# Side-chain swaps in a minibinder against a flavodoxin domain

The starting design is an 89-residue helical minibinder that lays its first two helices against a flavodoxin domain-containing protein from Oscillospiraceae.

Target sequence: MTNIAVVYCSRYGSTKQYAQWLAEDLGADLYDVRRVYKEKLETYDTIVFGGGLYYGVIKGLSRLKRNYASIRESNLVVFAVGLTPPENKKLLDNVAQGNLSPAMRKKAGFFYLVGSTDYDKLGPFHKLFMKKYRGQEPAPLSRESLAPIEECVRSFEQEGPKEA

Starting binder: MSNKIEKELKELFKELLKGTAGFVAGMFEQYGIESAEEREDFMKKFLKNLADEATELDDDYSKEEIKKYYEENEEEILKMLEELLKEKE

Predicted complex (target, then binder):
Amino acid sequence: MTNIAVVYCSRYGSTKQYAQWLAEDLGADLYDVRRVYKEKLETYDTIVFGGGLYYGVIKGLSRLKRNYASIRESNLVVFAVGLTPPENKKLLDNVAQGNLSPAMRKKAGFFYLVGSTDYDKLGPFHKLFMKKYRGQEPAPLSRESLAPIEECVRSFEQEGPKEA
Amino acid sequence: MSNKIEKELKELFKELLKGTAGFVAGMFEQYGIESAEEREDFMKKFLKNLADEATELDDDYSKEEIKKYYEENEEEILKMLEELLKEKE
Repeated sequence: MTNIAVVYCSRYGSTKQYAQWLAEDLGADLYDVRRVYKEKLETYDTIVFGGGLYYGVIKGLSRLKRNYASIRESNLVVFAVGLTPPENKKLLDNVAQGNLSPAMRKKAGFFYLVGSTDYDKLGPFHKLFMKKYRGQEPAPLSRESLAPIEECVRSFEQEGPKEA
Repeated sequence: MSNKIEKELKELFKELLKGTAGFVAGMFEQYGIESAEEREDFMKKFLKNLADEATELDDDYSKEEIKKYYEENEEEILKMLEELLKEKE
């Protein structure tokens, strides 16, 4: 049984919305990564972190990683919220490799969720990247897309910290 | 700039570059950027943009601190990105 914290970093409302739904579904405490101290995070058995993608970087994860020693015994789940279709497996592999340390990749669950934002508000390099997806209508955010994350978190409650 | 902050900014850029190398490689492929000259030009413009927007990714540091570190270390930062891109080939 477990204390669960959902920690988010959001520039676009999508990541916060997903984090709110997760916290509700999991009975977890919810934190903005900019407002939670490492001493508080140390008290949780499971940390679920979510951040929006920006140029392949998961926003806010660097702040969590600076305090990784404080949470290295916790189960860790990371989700990224991005604007590209989830079928782009190479992009997702690059995101995991670039954002998660080797130790984190061995233990953490990694997931990707589709978010939405106004294309015209993207920075110039982001617009160039997204140009090939222009004209595709963004899907509404889907609470059901959280099921794999919730299943992963639930598996920790049954087994304790997961061995690979 | 203090030694502690400078060390932290070096680590911030290392982390940002690890995350962005795949994005940059994807852009080379998407737009057919193949020559060394074109790639270097793209990377310099991208890195300047990344430094300008880094507070969007991590706001523990001021824009002025990040910009100063970038301006003082442009060549080292470019070399870090180049090395990360070679690891992906």

All structures and binding effects described here are computed predictions, not laboratory measurements.

Binder F23, M27, F42 and F46 cover a hydrophobic patch formed by target Y55, F125, L128 and F129. After helix 2, an acidic binder loop faces target R63 and R66. Each mutant is made from, and compared with, the working design, meaning the best so far.

## D60R

What happens when D60R reverses a charge in the binder's loop?

Result: Predicted affinity is about the same, and the swap is not kept. D60 forms salt bridges with target R63 and R66, whereas R60 rests against R66 despite their like charges. Binder E56 switches its salt bridge from target R11 to K59. The pairing at position 60 appears dispensable.

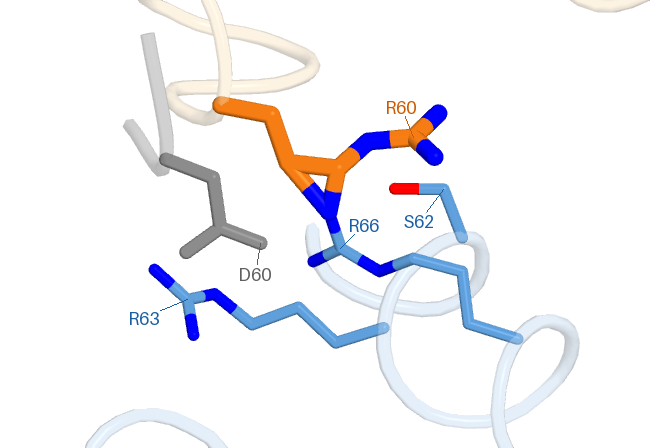
D60R, with the old side chain in gray, the new one in orange, and target S62, R63 and R66 in blue. In every panel, a dashed line is a polar contact in that particular model; some don't hold up in repeat predictions, and the text doesn't count them.

## G19Y, Q30W and L57D

How do G19Y and Q30W in helix 1 fare with L57D in helix 2?

Result: Predicted affinity falls sharply, so the starting design stays. The binder shifts: Y19 meets target G98, and W30 gives up glutamine's hydrogen bonds to the target backbone at L128 and F129. D57 trades packing against target Y54, V57 and K59 for a salt bridge with R34. Added bulk and lost hydrophobic contact could both contribute.

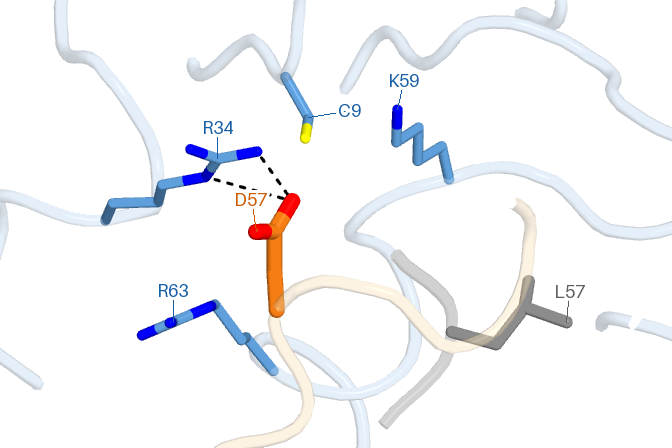
L57D near target C9, R34, K59 and R63, with the old binder laid onto the new pose.

## E53F

What does an aromatic ring do in helix 2, through E53F?

Result: The modelled interaction is essentially unchanged, and E53 stays. The glutamate hydrogen-bonds to target Y54 and Y55, while F53 only grazes Y55. The contacts do not explain why this loss costs so little.

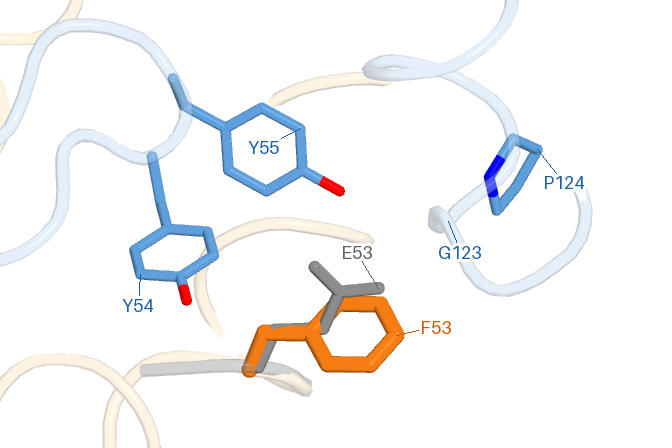
E53F beside target Y54, Y55, G123 and P124.

## L16R and D59S

What follows from L16R in helix 1 and D59S in the loop?

Result: Predicted affinity is far lower, and both swaps are dropped. R16 keeps leucine's contact with target V57 and adds a hydrogen bond to S62, while S59 loses a marginal contact with target R34. Elsewhere, binder F23 leaves target F125. A long, charged side chain may unsettle helix 1, though neither swap is tested alone.

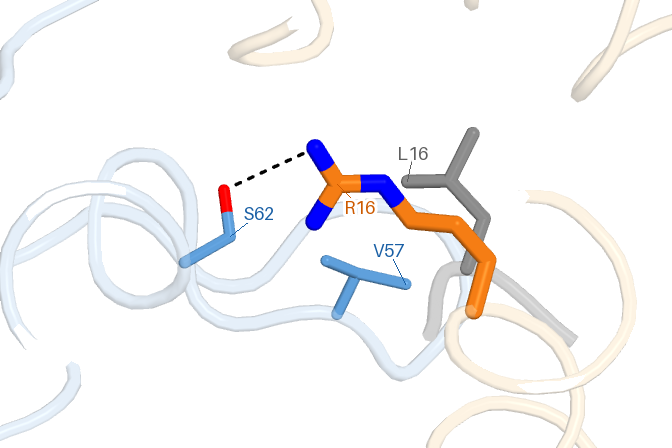
L16R with target V57 and S62.

## G19S and F46Y

How does the binder respond to hydroxyl groups from G19S in helix 1 and F46Y in helix 2?

Result: The modelled interaction gets much weaker, and the mutant is discarded. Originally, G19 lies close to target G56, V57 and G98, and F46 sits against target Y55 and F125. The mutant cannot be placed reliably, so crowding at 19 or a buried hydroxyl at 46 remains conjecture.

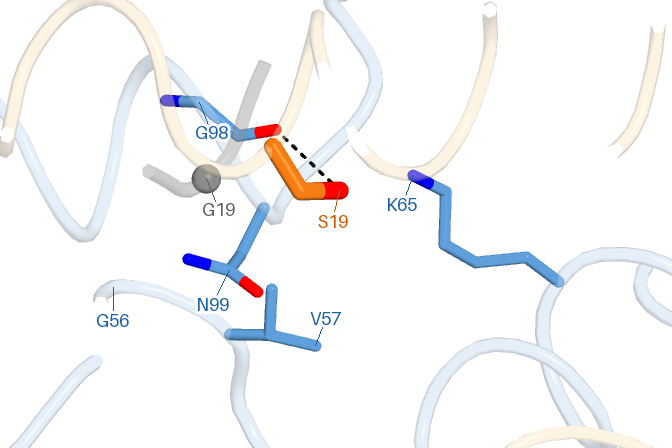
G19S with target G56, V57, K65, G98 and N99.

## K45R and F46A

What comes of the neighbouring helix 2 swaps K45R and F46A?

Result: Predicted affinity falls steeply, and neither is retained. R45 lies against target Y55 and F125, where lysine only brushed F125. A46 still touches target Y55 but loses F125, and the binder shifts, breaking several helix 1 contacts. Arginine seems a poor substitute for the missing ring.

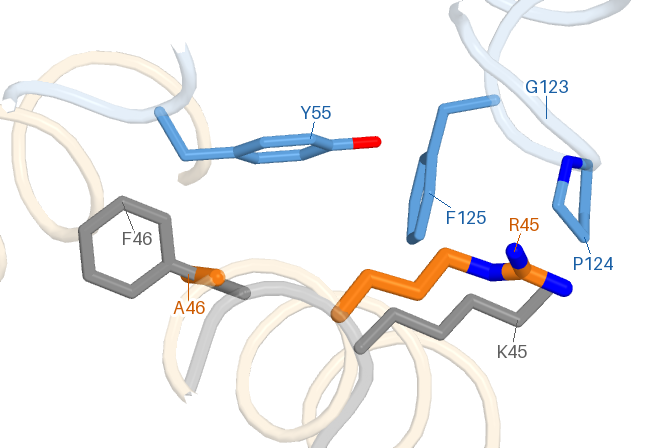
K45R and F46A near target Y55, G123, P124 and F125, with the old binder laid onto the new pose.

## F23Q, F46L and D60E

What if F23Q and F46L replace two interface rings while D60E lengthens a loop side chain?

Result: Predicted affinity is much lower, leaving the starting design in place. Q23 loses phenylalanine's contacts with target F125 and F129, L46 loses target Y55, and E60 pairs with target R66 but no longer R63. Since position 60 tolerates charge reversal, thinner cover over the aromatic patch is the likelier cause.

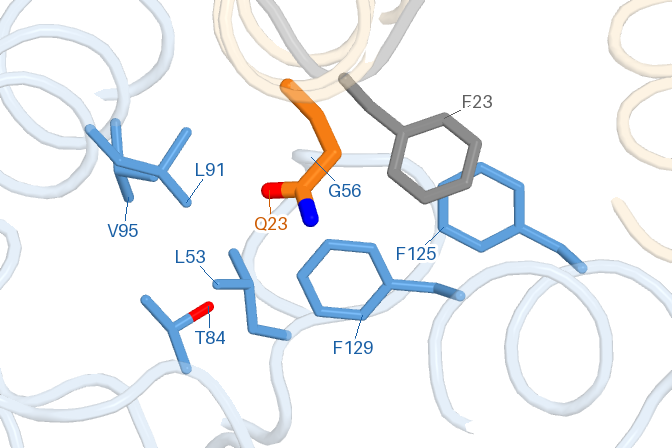
F23Q among target L53, G56, T84, L91, V95, F125 and F129.

## E15D and N49T

What is the effect of E15D in helix 1 with N49T in helix 2?

Result: Predicted affinity rises, and this mutant becomes the working design. The shorter D15 preserves the salt bridge with target K65. T49 stays against target F125 but lacks asparagine's hydrogen bond to Y55. Binder G19 gains a backbone hydrogen bond with target G98, suggesting that helix 1 settles closer, although neither swap can be credited separately.

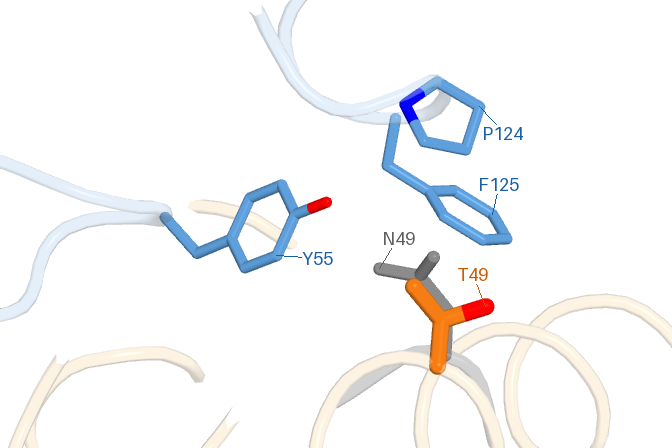
N49T beside target Y55, P124 and F125.

## G19L and L57A

What happens when G19L adds bulk to helix 1 and L57A removes it from helix 2?

Result: The modelled interaction gets far weaker, so both swaps are rejected. L19 touches target V57 and G98 but forfeits glycine's backbone hydrogen bond. A57 loses packing against target Y54 and V57 and a backbone bond with G60. Binder D15 also parts from target K65, as though the added leucine props helix 1 away.

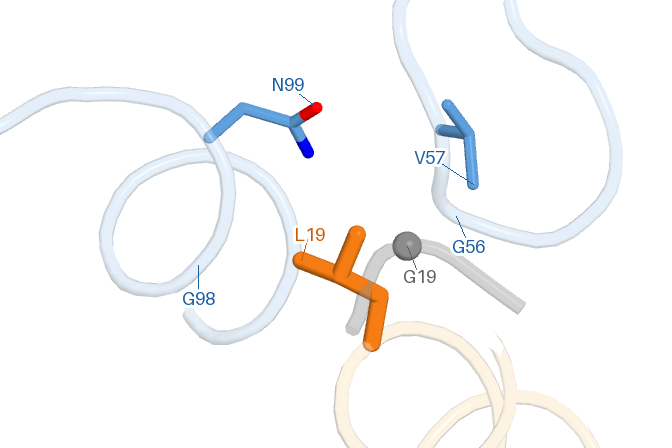
G19L with target G56, V57, G98 and N99.

## L57I

Does moving a side-chain branch with L57I matter in helix 2?

Result: The modelled interaction gets stronger, and L57I joins the working design. Like leucine, I57 nestles against target Y54 and V57 and bonds through its backbone to G60. Binder E53 gains packing against target Y55, and binder D59 a salt bridge with target R34. Isoleucine's shape may position the helix end and loop more favorably.

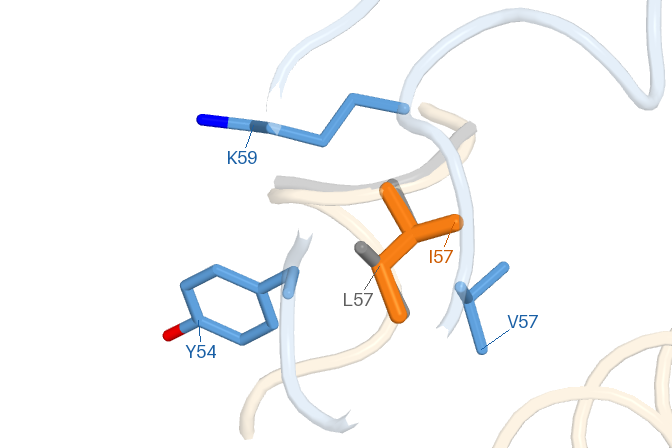
L57I beside target Y54, V57 and K59.

## D15T and Y31M

How do D15T and Y31M, well apart on helix 1, affect the design?

Result: Predicted affinity is lower, and the pair is set aside. Uncharged T15 loses the salt bridge with target K65. M31 still contacts target L128 but lacks tyrosine's hydrogen bond to its backbone. Either polar loss could matter.

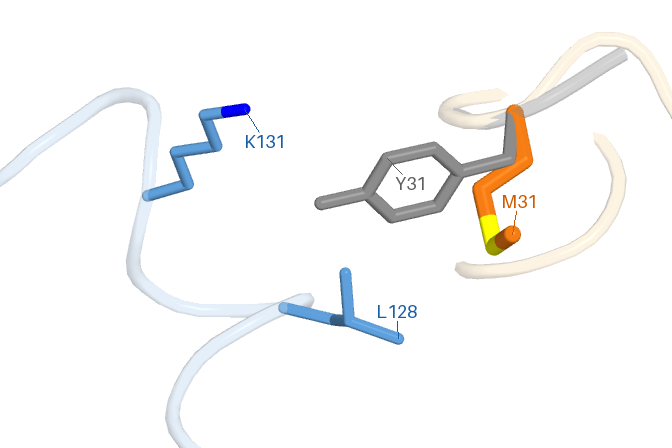
Y31M near target L128 and K131.

## M27L

What does a branched side chain do in helix 1, through M27L?

Result: Predicted affinity holds about level, so M27 stays. Both side chains lie against target L128 and F129, and binder F23 gains contact with target H126. Leucine apparently supplies similar hydrophobic cover.

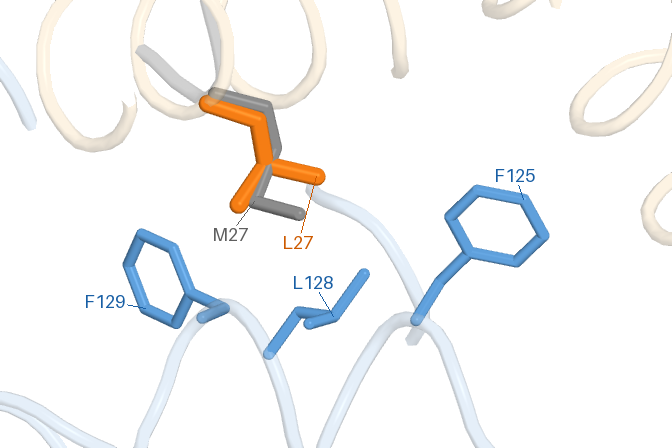
M27L with target F125, L128 and F129.

## F46M, T49H and D58Q

What follows from F46M and T49H in helix 2, plus D58Q in the loop?

Result: Predicted affinity falls a long way, and none is kept. M46 still reaches target Y55 and F125, and H49 adds target P124 to its F125 contact. Q58, however, loses aspartate's hydrogen bond to target S62 and salt bridge with R66. The lost charge, the altered fit around F125, or both may be responsible.

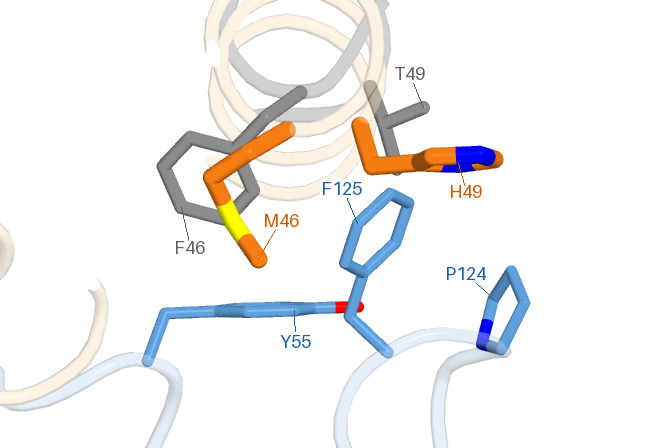
T49H and F46M beside target Y55, P124 and F125.

## Y31K

How does Y31K in helix 1 fare by itself?

Result: The modelled interaction gets weaker, and Y31 remains. Tyrosine both leans on target L128 and hydrogen-bonds to its backbone, whereas K31 scarcely reaches it. Flexible lysine probably cannot stand in for a rigid, hydroxyl-bearing ring.

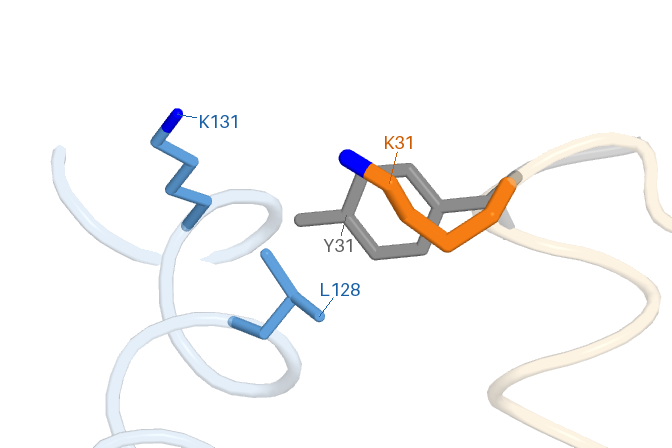
Y31K near target L128 and K131.

## L16M, M27I and D60S

What do L16M and M27I in helix 1 do alongside D60S in the loop?

Result: Predicted affinity is higher, and all three enter the working design. M16 eases away from target V57, and I27 keeps target F129 but loses L128. S60 replaces the salt bridges to target R63 and R66 with hydrogen bonds. Meanwhile, binder D59 pairs with target R63, and binder F23 reaches target H126. A better-arranged loop is plausible, but the contacts single out no swap.

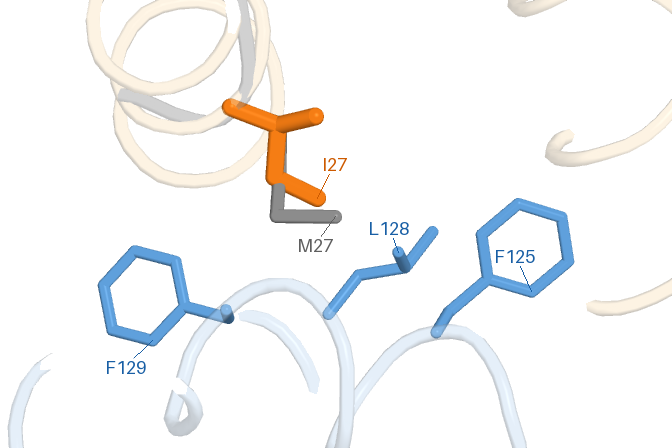
M27I with target F125, L128 and F129.

## F46L and D59P

What happens with F46L in helix 2 and D59P in the loop?

Result: Predicted affinity is far lower, and the working design stands. L46 retains contact with target Y55 and F125. P59 still touches target R34 but loses aspartate's salt bridges with R11 and R63. Proline removes a charge and restricts the backbone, while leucine may fit the patch less fully; their effects cannot be separated.

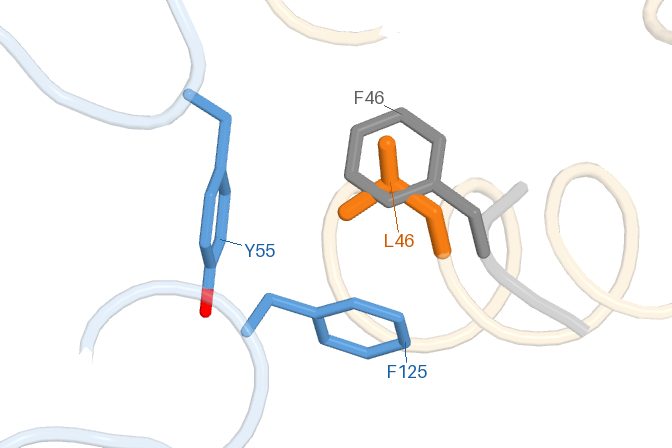
F46L beside target Y55 and F125.

## The design with E15D, L16M, M27I, N49T, L57I and D60S

The best design overall carries these six swaps. Its predicted affinity is far higher than the starting design's, and its interface is modelled with confidence.

Final binder: MSNKIEKELKELFKDMLKGTAGFVAGIFEQYGIESAEEREDFMKKFLKTLADEATEIDDSYSKEEIKKYYEENEEEILKMLEELLKEKE

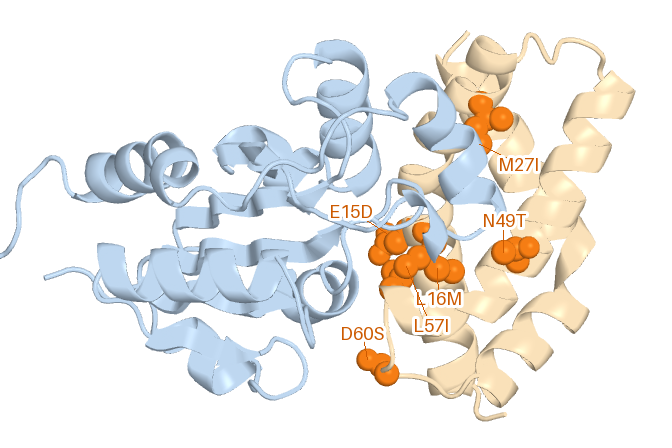
The whole final complex, with the target pale blue, the binder pale orange, and side chains that differ from the start as orange spheres.

## What this target wants from a binder

The predictions favor phenylalanines at binder positions 23 and 46 over target Y55 and F125, supported by F42, compact T49 and an aliphatic residue at 27. Single swaps give the clearest evidence: isoleucine suits binder position 57, against target Y54 and V57, and tyrosine suits position 31, against target L128.

Around this core, the favored designs keep binder Q30 bonded to the target backbone, an acid at 15 facing target K65, and aspartates at 58 and 59 facing the target's arginines. Binder positions 53 and 60 are more tolerant.

The predictions argue against enlarging binder G19, replacing F23 or F46, putting a charge at 16 or 57, or removing the acids at 15, 58 and 59. These cautions come from combined swaps, so each remains an inference.